A tryptophan on a strand lay beside an otherwise helical site on the target, a plasmid stabilization system protein from Flavobacteriaceae. From there a hydrophobic surface ran along the helices toward a cluster of charged residues. The binder was a nanobody of 123 residues.

Target sequence: MNVIWTPTAELSFVKELDKISKKWSINEIIDFINLVDDFVKKLELGLIEGKGSPKTNLRSFVISKQTTLYFDVFEDTQTIELLLFWNNKDNPKELKEFLNI

Starting nanobody: QVQLVESGGGLVQAGGSLRLSCAASGFTFSNYSVGWYRQAPGKEREFVAAIVRIAGITYYADSVKGRFTISRDNAKNTVYLQMNSLKPEDTAVYYCAVGRRLLLGGAEDVDYWGQGTQVTVSS

Folding the sequences together gives this model.
């Protein structure tokens, strides 16, 4: 599977790193980045699917206690698009707006 | 074709400074995490420093923290390693490394290597 980072995924990833940096050290930032790298590798290898419904390409995976990753799966092109790194403490109404659902 | 060309190595006395450069070509440099590894004789290649491709976060091996500084200049497609307060144990071949992973944690995460530049620190 080919994994593509959308602009929204990149911006939300940076926002999550900024939140971590306000409370924690570089070690916790690197740990979070390592979790994301590990997850993306598993997606590329087809080792995980995430949560979704059979009628949508949208999937999700809990990266950490505070962050959920949303992504689309396109089986016909062997492509995964990362959409949004969501902070679980944020307003769920905003989540629906970001994902256009 | 991808090329990574290191320069700036040489012989220096303990306590001295060197600045390594790595000129990249043949790929979109800004899309890659960049870093430096080193290999002393009889030892495995070890991580020195890196810059994460998305957020520009720098991180270092414990043995070089406070002495070495990694930086990049995307306009010149170049990554640098400023090495201060050099010690004989810093003697090694230094390799430029780039990868599509966010972290350059191990050799498996590196997509392209340079040929290396020798750094020798005399006592």
């Amino acid at each position: 599977m080919n994994v593509i980072w959308t602009p929204t995924a990149e911006l939300s990833f940076v926002k999550e790193l900024d939140k971590i940096s306000k409370k924690w050290s570089i070690n916790e930032i690197i740990d979070f980045i390592n979790l994301v790298d590990d997850f993306v590798k598993k997606l590329e290898l087809g080792l995980i699917e995430g949560k979704g419904s059979p009628k949508t390409n949208l999937r999700s995976f809990v990266i950490s206690k505070q962050t959920t990753l949303y992504f689309d799966v396109f089986e016909d092109t062997q492509t995964i698009e990362l959409l949004l790194f969501w902070n679980n403490k944020d307003n769920p109404k905003e989540l629906k707006e970001f994902l256009n659902i | 074709q991808v090329q990574l060309v290191e320069s700036g190595g040489g012989l220096v006395q303990a306590g001295g400074s060197l600045r390594l450069s790595c000129a990249a070509s043949g790929f979109t440099f800004s899309n890659y995490s960049v870093g430096w590894y080193r290999q002393a004789p009889g030892k495995e290649r070890e991580f020195v420093a890196a810059i994460v491709r998305i957020a520009g976060i720098t991180y270092y091996a414990d043995s070089v923290k406070g002495r070495f500084t990694i930086s990049r200049d995307n306009a010149k497609n170049t990554v640098y390693l400023q090495m201060n307060s050099l010690k004989p144990e810093d003697t090694a071949v230094y390799y430029c490394a780039v990868g599509r992973r966010l972290l350059l944690g191990g050799a498996e995460d590196v997509d392209y290597w340079g040929q290396g530049t020798q750094v020798t620190v005399s006592s």

Every structure and every effect on binding described here came from a model's predictions, and none was measured. Residues are numbered sequentially along each chain, without an antibody numbering scheme. Each mutant was made from the best design so far, called the baseline, and compared with it. All changes were in the nanobody, whose CDR2 and CDR3 loops faced the target.

The first mutant changed Leu103 to Val in CDR3. The leucine lay against the target's Ile30, Ile33 and Asn34, and its backbone formed a hydrogen bond with Asp37. The change was predicted to impair binding severely, and the model could no longer place the nanobody reliably. Valine is shorter and branches next to the backbone, so it may have both lost reach and strained the loop.

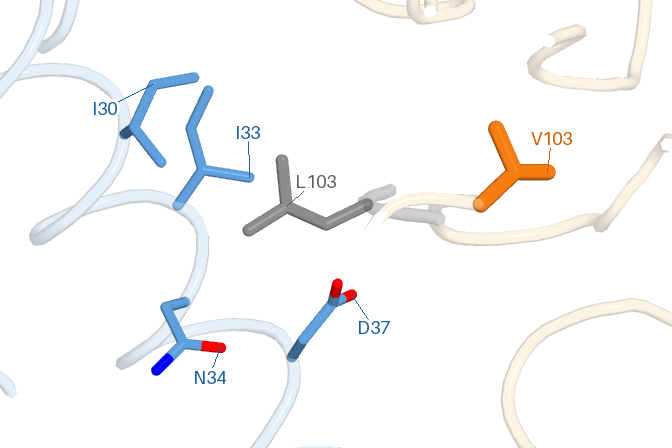
Leu103 to Val, laid onto the baseline's pose near Ile30, Ile33, Asn34 and Asp37, with the old side chain gray, the new one orange and target residues blue. Only one of the repeated predictions is pictured each time, with dashes for its possible hydrogen bonds; some don't hold up in repeat predictions, and the text doesn't count them.

Gly105 to Arg added a long side chain at a CDR3 position that had no consistent contact with the target. This mutant was more likely to bind, by the model, and became the baseline. The arginine only grazed the target's Asn34, which explains little; replacing a flexible glycine may also have steadied the loop.

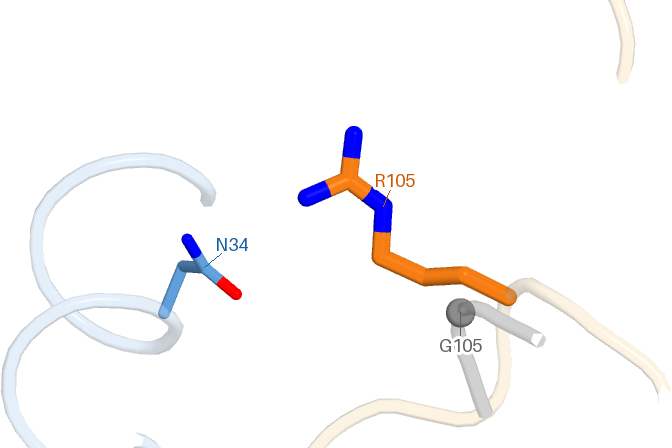
Gly105 to Arg, with the target's Asn34.

Next came Arg101 to Tyr, also in CDR3. The arginine rested on the target's Asp37 and formed a salt bridge with Glu44. The change was predicted to be helpful and was carried forward. The tyrosine lay against Val40, Lys41 and Glu44 and hydrogen-bonded to Glu44. Salt bridges also appeared from the nanobody's Arg100 to Glu44 and from its Asp109 to Lys41. The ring probably suited the nonpolar surface of Val40 and the lysine's stem, leaving other residues to pair the charges.

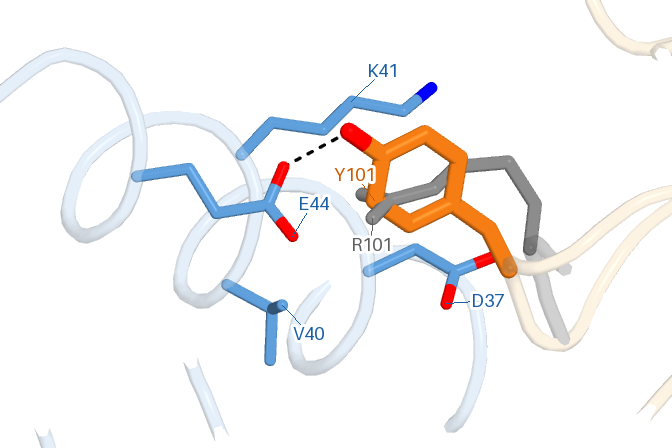
Arg101 to Tyr, with the target's Asp37, Val40, Lys41 and Glu44.

Tyr101 to Phe removed the hydroxyl from that ring, and with it the means of hydrogen bonding to Glu44. The model judged the change harmless but no improvement, so tyrosine stayed. Phenylalanine still covered Val40, Lys41 and Glu44, suggesting that the ring mattered more than the hydrogen bond.

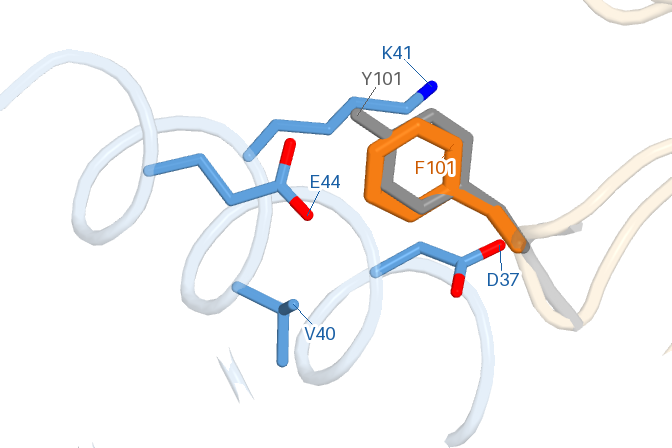
Tyr101 to Phe, with the target's Asp37, Val40, Lys41 and Glu44.

Arg105 to Pro replaced a side chain that, in the current baseline, hydrogen-bonded to the target's Asn34. Binding was predicted to be impaired. Proline made no lasting contact with the target. The lost bond need not have been the cause, since proline also restricts the backbone and may have bent the loop unfavorably.

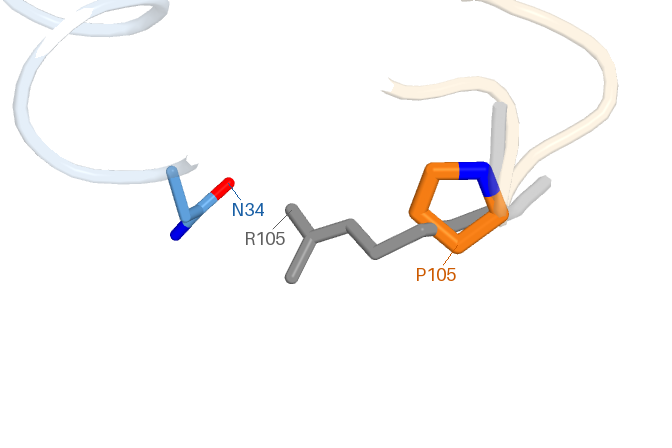
Arg105 to Pro, with the target's Asn34.

One mutant combined Leu102 to His with Leu103 to Tyr. Leu102 sat among the target's Trp5, Phe13, Ile33, Val36 and Asp37, while Leu103 covered Ile30, Ile33 and Asn34. Both backbones hydrogen-bonded to Asp37. By the model, this mutant was far less likely to bind, and it had no dependable pose. Rigid, more polar rings probably fitted this hydrophobic surface poorly, although the two effects could not be separated.

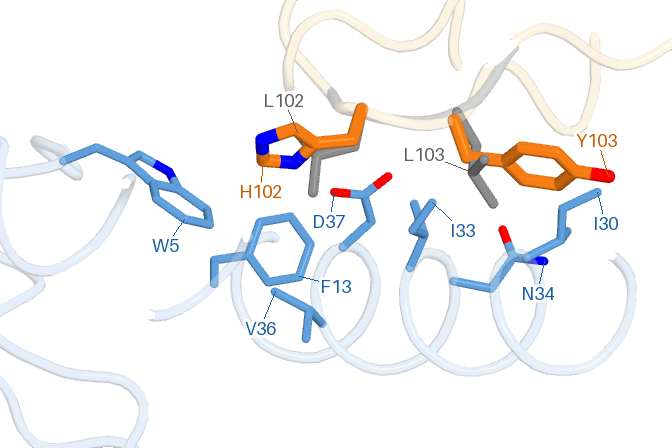
Leu102 to His and Leu103 to Tyr, with target residues including Trp5, Phe13, Ile30, Ile33 and Asp37.

In CDR2, Ile54 to Met altered a residue nestled against the target's Trp5, Glu10 and Phe13. The change was predicted to be harmless, with no real gain, and was not kept. Methionine touched the same residues, as might be expected of a flexible hydrophobic side chain of similar size.

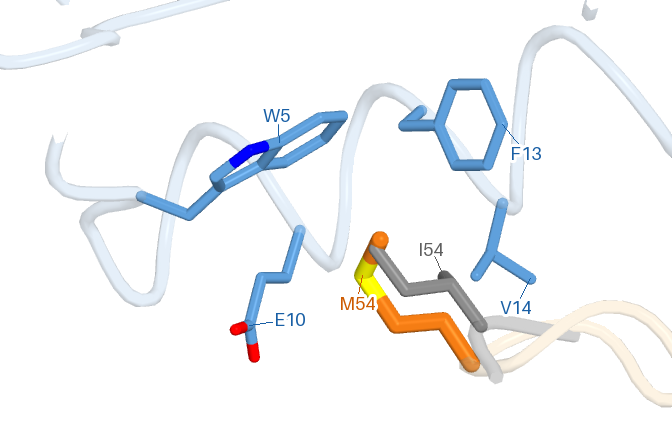
Ile54 to Met, with the target's Trp5, Glu10, Phe13 and Val14.

Asp109 to Arg reversed the charge of the CDR3 residue paired with the target's Lys41. This was predicted to be very harmful, and the model settled on no reliable arrangement of the complex. A long, positive side chain would probably have been repelled by the lysine that aspartate had attracted.

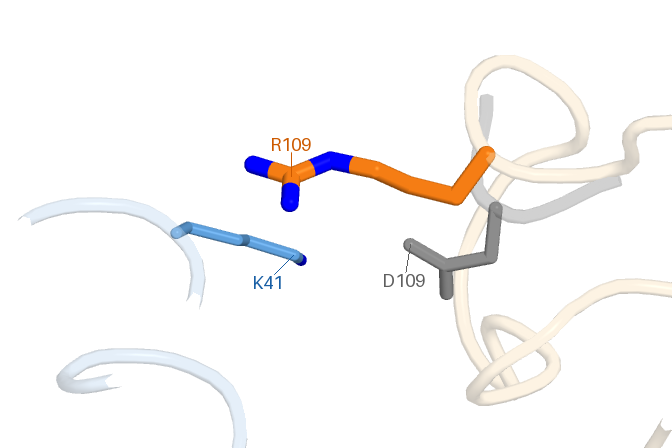
Asp109 to Arg, laid onto the baseline's pose near the target's Lys41.

Ile54 to Glu put an acid in place of the hydrophobic contact with Trp5, Glu10 and Phe13. The mutant was much less likely to bind, by the model. The glutamate lost touch with the aromatic rings and lay close against the target's Glu10. Lost hydrophobic packing and repulsion between like charges probably both contributed.

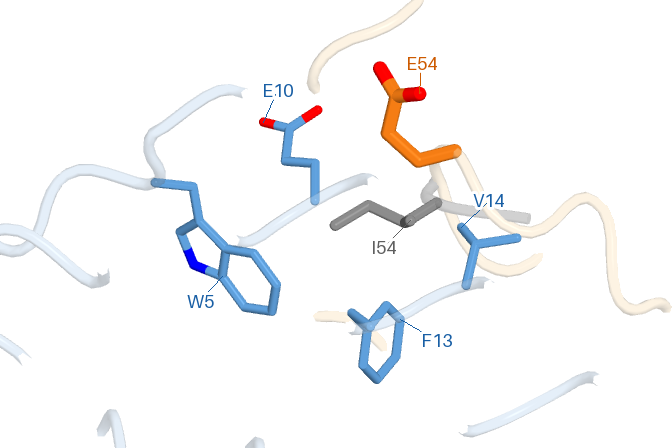
Ile54 to Glu, with the target's Trp5, Glu10, Phe13 and Val14.

Tyr101 to Asn was then paired with Leu103 to Lys. The tyrosine had covered the target's Val40, Lys41 and Glu44, and the leucine Ile30, Ile33 and Asn34. Together the changes were predicted to impair binding greatly, leaving the nanobody's placement uncertain. Either could have been responsible, as each put a polar or charged group where nonpolar surface had been covered.

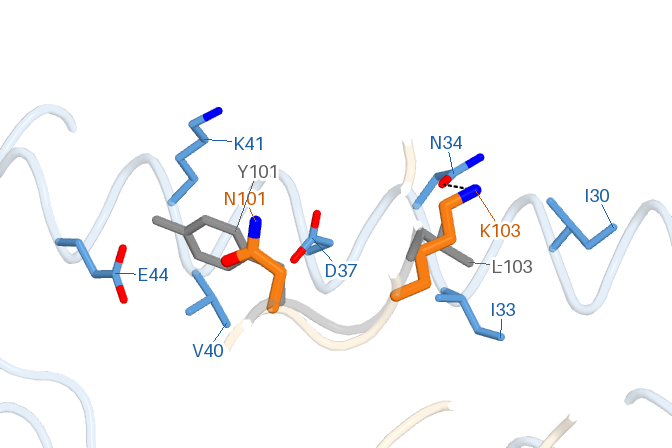
Tyr101 to Asn and Leu103 to Lys, with target residues including Ile30, Ile33, Val40, Lys41 and Glu44.

Another mutant carried Arg100 to Pro and Leu103 to Phe. Arg100 supplied the salt bridge to the target's Glu44, and Leu103 lay on the patch around Ile30 and Ile33. The predicted effect was very harmful, and no trustworthy pose emerged. Proline could not pair with the glutamate and may have distorted CDR3, while phenylalanine may have been too bulky. Neither was tested alone.

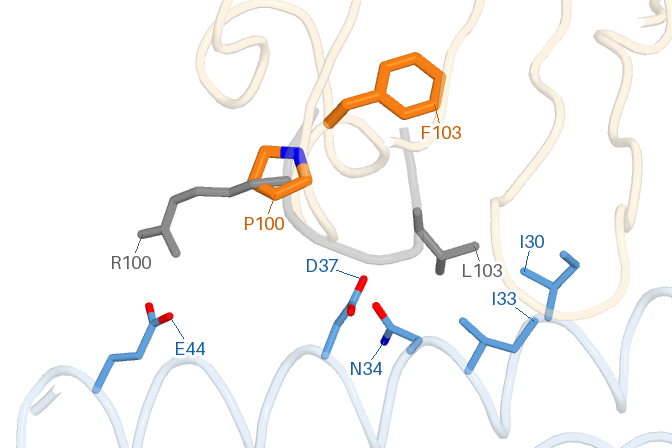
Arg100 to Pro and Leu103 to Phe, laid onto the baseline's pose near the target's Ile30, Ile33, Asn34, Asp37 and Glu44.

Ala55 to Gly in CDR2 was made together with Arg105 to Thr in CDR3. The alanine brushed the target's Val14 and Leu17, and the arginine hydrogen-bonded to Asn34. The pair was predicted to improve binding, and both changes entered the baseline. Gly55 only skimmed Val14, and Thr105 had no regular partner on the target. These contacts did not explain the gain, and neither change could be credited alone. The bond to Asn34 was apparently dispensable.

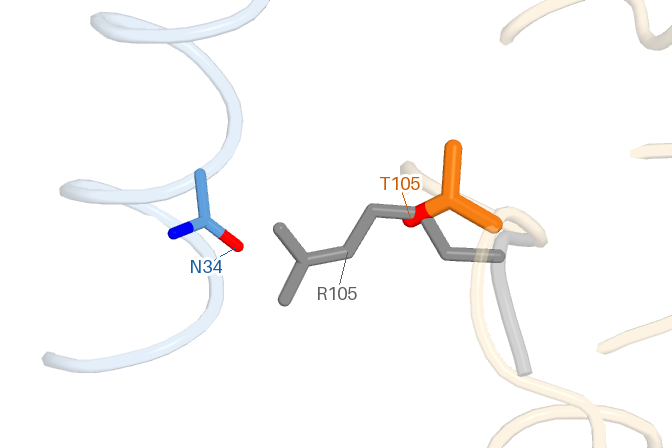
Arg105 to Thr, with the target's Asn34.

Tyr59 to Phe took the hydroxyl off a CDR2 ring that rested on the target's Ile30. According to the model, the mutant was less likely to bind. Phenylalanine reached Ile26 and Ile33 as well as Ile30, but the nanobody's Val52 lost contact with Ile33, its Ile57 with Ile29 and its Leu103 with Ile30. The ring seems to have gained its packing at its neighbors' expense.

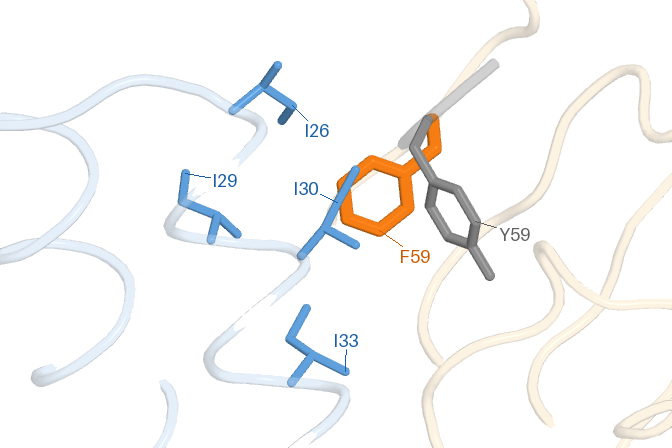
Tyr59 to Phe, with the target's Ile26, Ile29, Ile30 and Ile33.

Thr58 to Ala was combined with Asp109 to Asn. The threonine, in CDR2, made only glancing contact with the target's Ile26, and the aspartate formed the salt bridge to Lys41. Predicted binding was about unchanged, so the baseline stood. Ala58 still grazed Ile26, and Asn109 hydrogen-bonded to Lys41. A neutral hydrogen-bond acceptor therefore seemed an adequate partner for the lysine, unless the two changes offset each other.

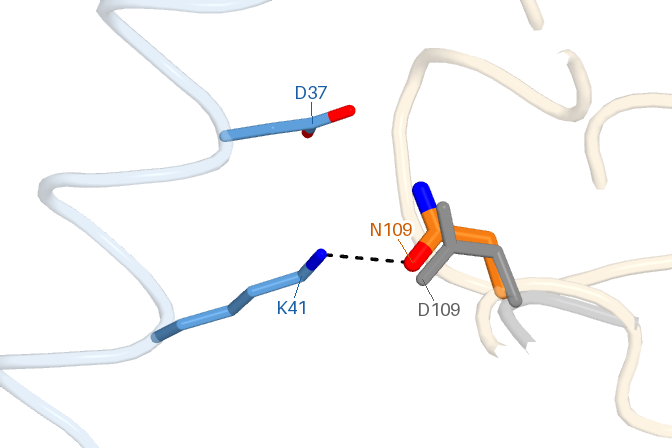
Asp109 to Asn, with the target's Asp37 and Lys41.

Ile54 to Trp brought a large ring system to the position facing the target's Trp5, Glu10 and Phe13. The change was predicted to be harmful. The new tryptophan touched the same residues, but the nanobody's Ile57 replaced Val52 against the target's Ile33. The extra bulk may have nudged CDR2 into a poorer fit.

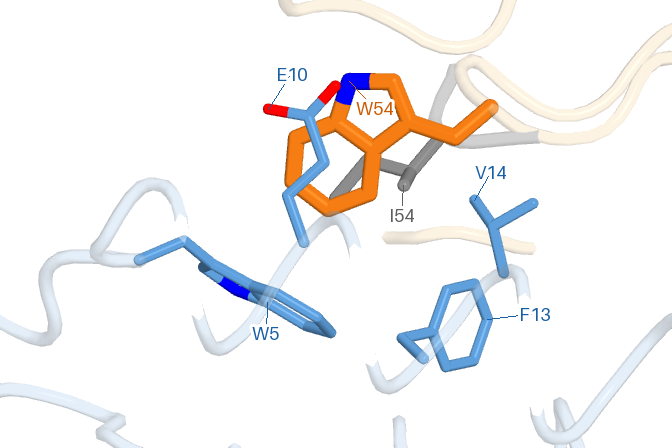
Ile54 to Trp, with the target's Trp5, Glu10, Phe13 and Val14.

Leu103 to Gly removed the side chain lying on Ile30, Ile33 and Asn34. The model predicted impaired binding, though it still placed the nanobody. Glycine kept only the backbone hydrogen bond to Asp37. The nanobody's Tyr59 gained contact with Ile26 and its Tyr101 with Asp37, while Ile57 left Ile29. Lost packing probably explained the decline. Valine had cost more, albeit on an earlier baseline, which hinted that shape mattered here as well as size.

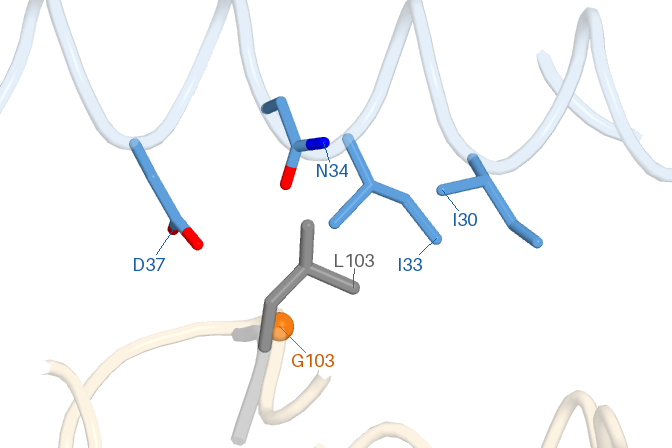
Leu103 to Gly, with the target's Ile30, Ile33, Asn34 and Asp37.

Ile54 to Tyr set a ring with a hydroxyl where isoleucine met Trp5, Glu10 and Phe13. This mutant was less likely to bind, by the model, even though tyrosine kept those contacts and added a hydrogen bond to the target's Glu10. As with tryptophan, a large rigid ring probably fitted less well than isoleucine or methionine.

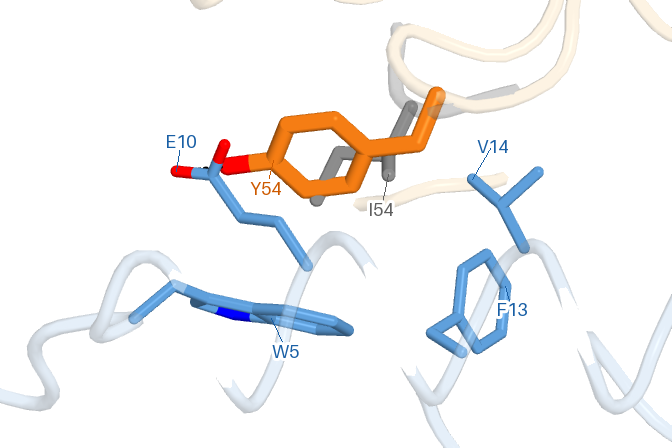
Ile54 to Tyr, with the target's Trp5, Glu10, Phe13 and Val14.

Ile54 to Lys and Leu102 to Ala together altered the nanobody residues that met the target's Trp5 and Phe13. Ile54 also touched Glu10, and Leu102 touched Ile33, Val36 and Asp37. Predicted binding was badly impaired, and the model found no convincing pose. Any attraction between lysine and Glu10 was probably outweighed by lost hydrophobic packing, though each change's share was unknown.

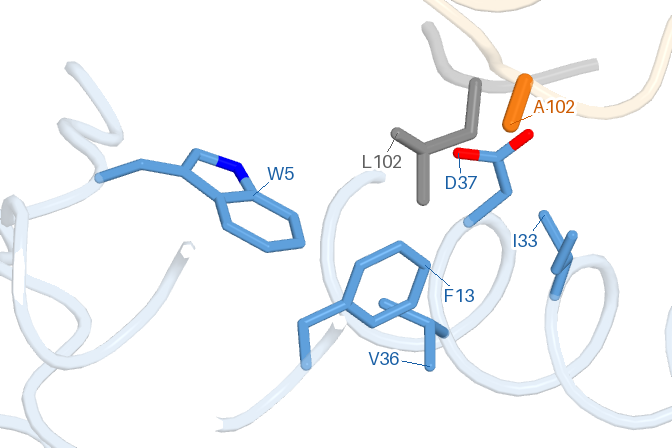
Leu102 to Ala, laid onto the baseline's pose near the target's Trp5, Phe13, Ile33, Val36 and Asp37.

Thr58 to Pro was paired with Tyr101 to Arg, which restored the starting residue there. The threonine had skimmed the target's Ile26, and the tyrosine had covered Val40, Lys41 and Glu44. The combination was predicted to be very harmful. Pro58 still grazed Ile26. Arg101 formed salt bridges with Asp37 and Glu44, but the ring's packing was gone, as were the bridges from the nanobody's Arg100 and Asp109. This mirrored the earlier gain from tyrosine, although proline may also have disturbed CDR2.

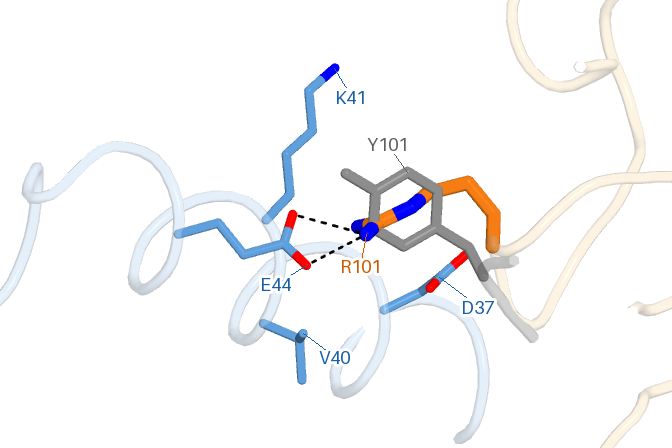
Tyr101 to Arg, with the target's Asp37, Val40, Lys41 and Glu44.

The best design overall differed from the start by Ala55 to Gly, Arg101 to Tyr and Gly105 to Thr, the last by way of arginine. It was far more likely to bind than the starting nanobody, by the model, and its interface was predicted with confidence.

Final nanobody: QVQLVESGGGLVQAGGSLRLSCAASGFTFSNYSVGWYRQAPGKEREFVAAIVRIGGITYYADSVKGRFTISRDNAKNTVYLQMNSLKPEDTAVYYCAVGRYLLLTGAEDVDYWGQGTQVTVSS

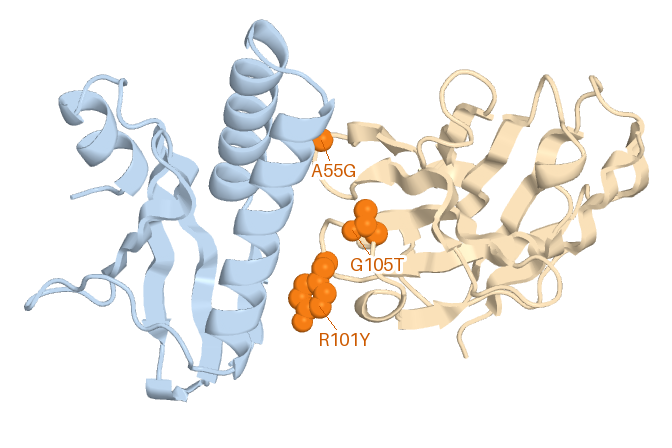
The whole final complex, with the target pale blue, the nanobody pale orange and the side chains that differ from the start as orange spheres.

For this target, the predictions favored a hydrophobic core built on the binder's Leu102 and Leu103. These covered the surface from Trp5 and Phe13 to Ile30, Ile33 and Val36, with their backbones bonded to Asp37. No mutant replacing either held up, although Leu102 was never changed alone. Binder position 54 called for a medium-sized hydrophobic residue, isoleucine or methionine, against Trp5 and Phe13. Val52, Ile57 and Tyr59 completed the cover of the target's isoleucines, with tyrosine preferred to phenylalanine at 59.

At the charged end, the predictions favored an aromatic ring at binder position 101 over Val40 and Lys41, with Arg100 paired to Glu44 and an acid or neutral acceptor at 109 facing Lys41. Positions 55 and 105 had room for change despite making little contact. The model disfavored charges or large rings at 54, smaller side chains at 103, a positive charge facing Lys41, proline at 105, and new contacts gained at the cost of existing packing.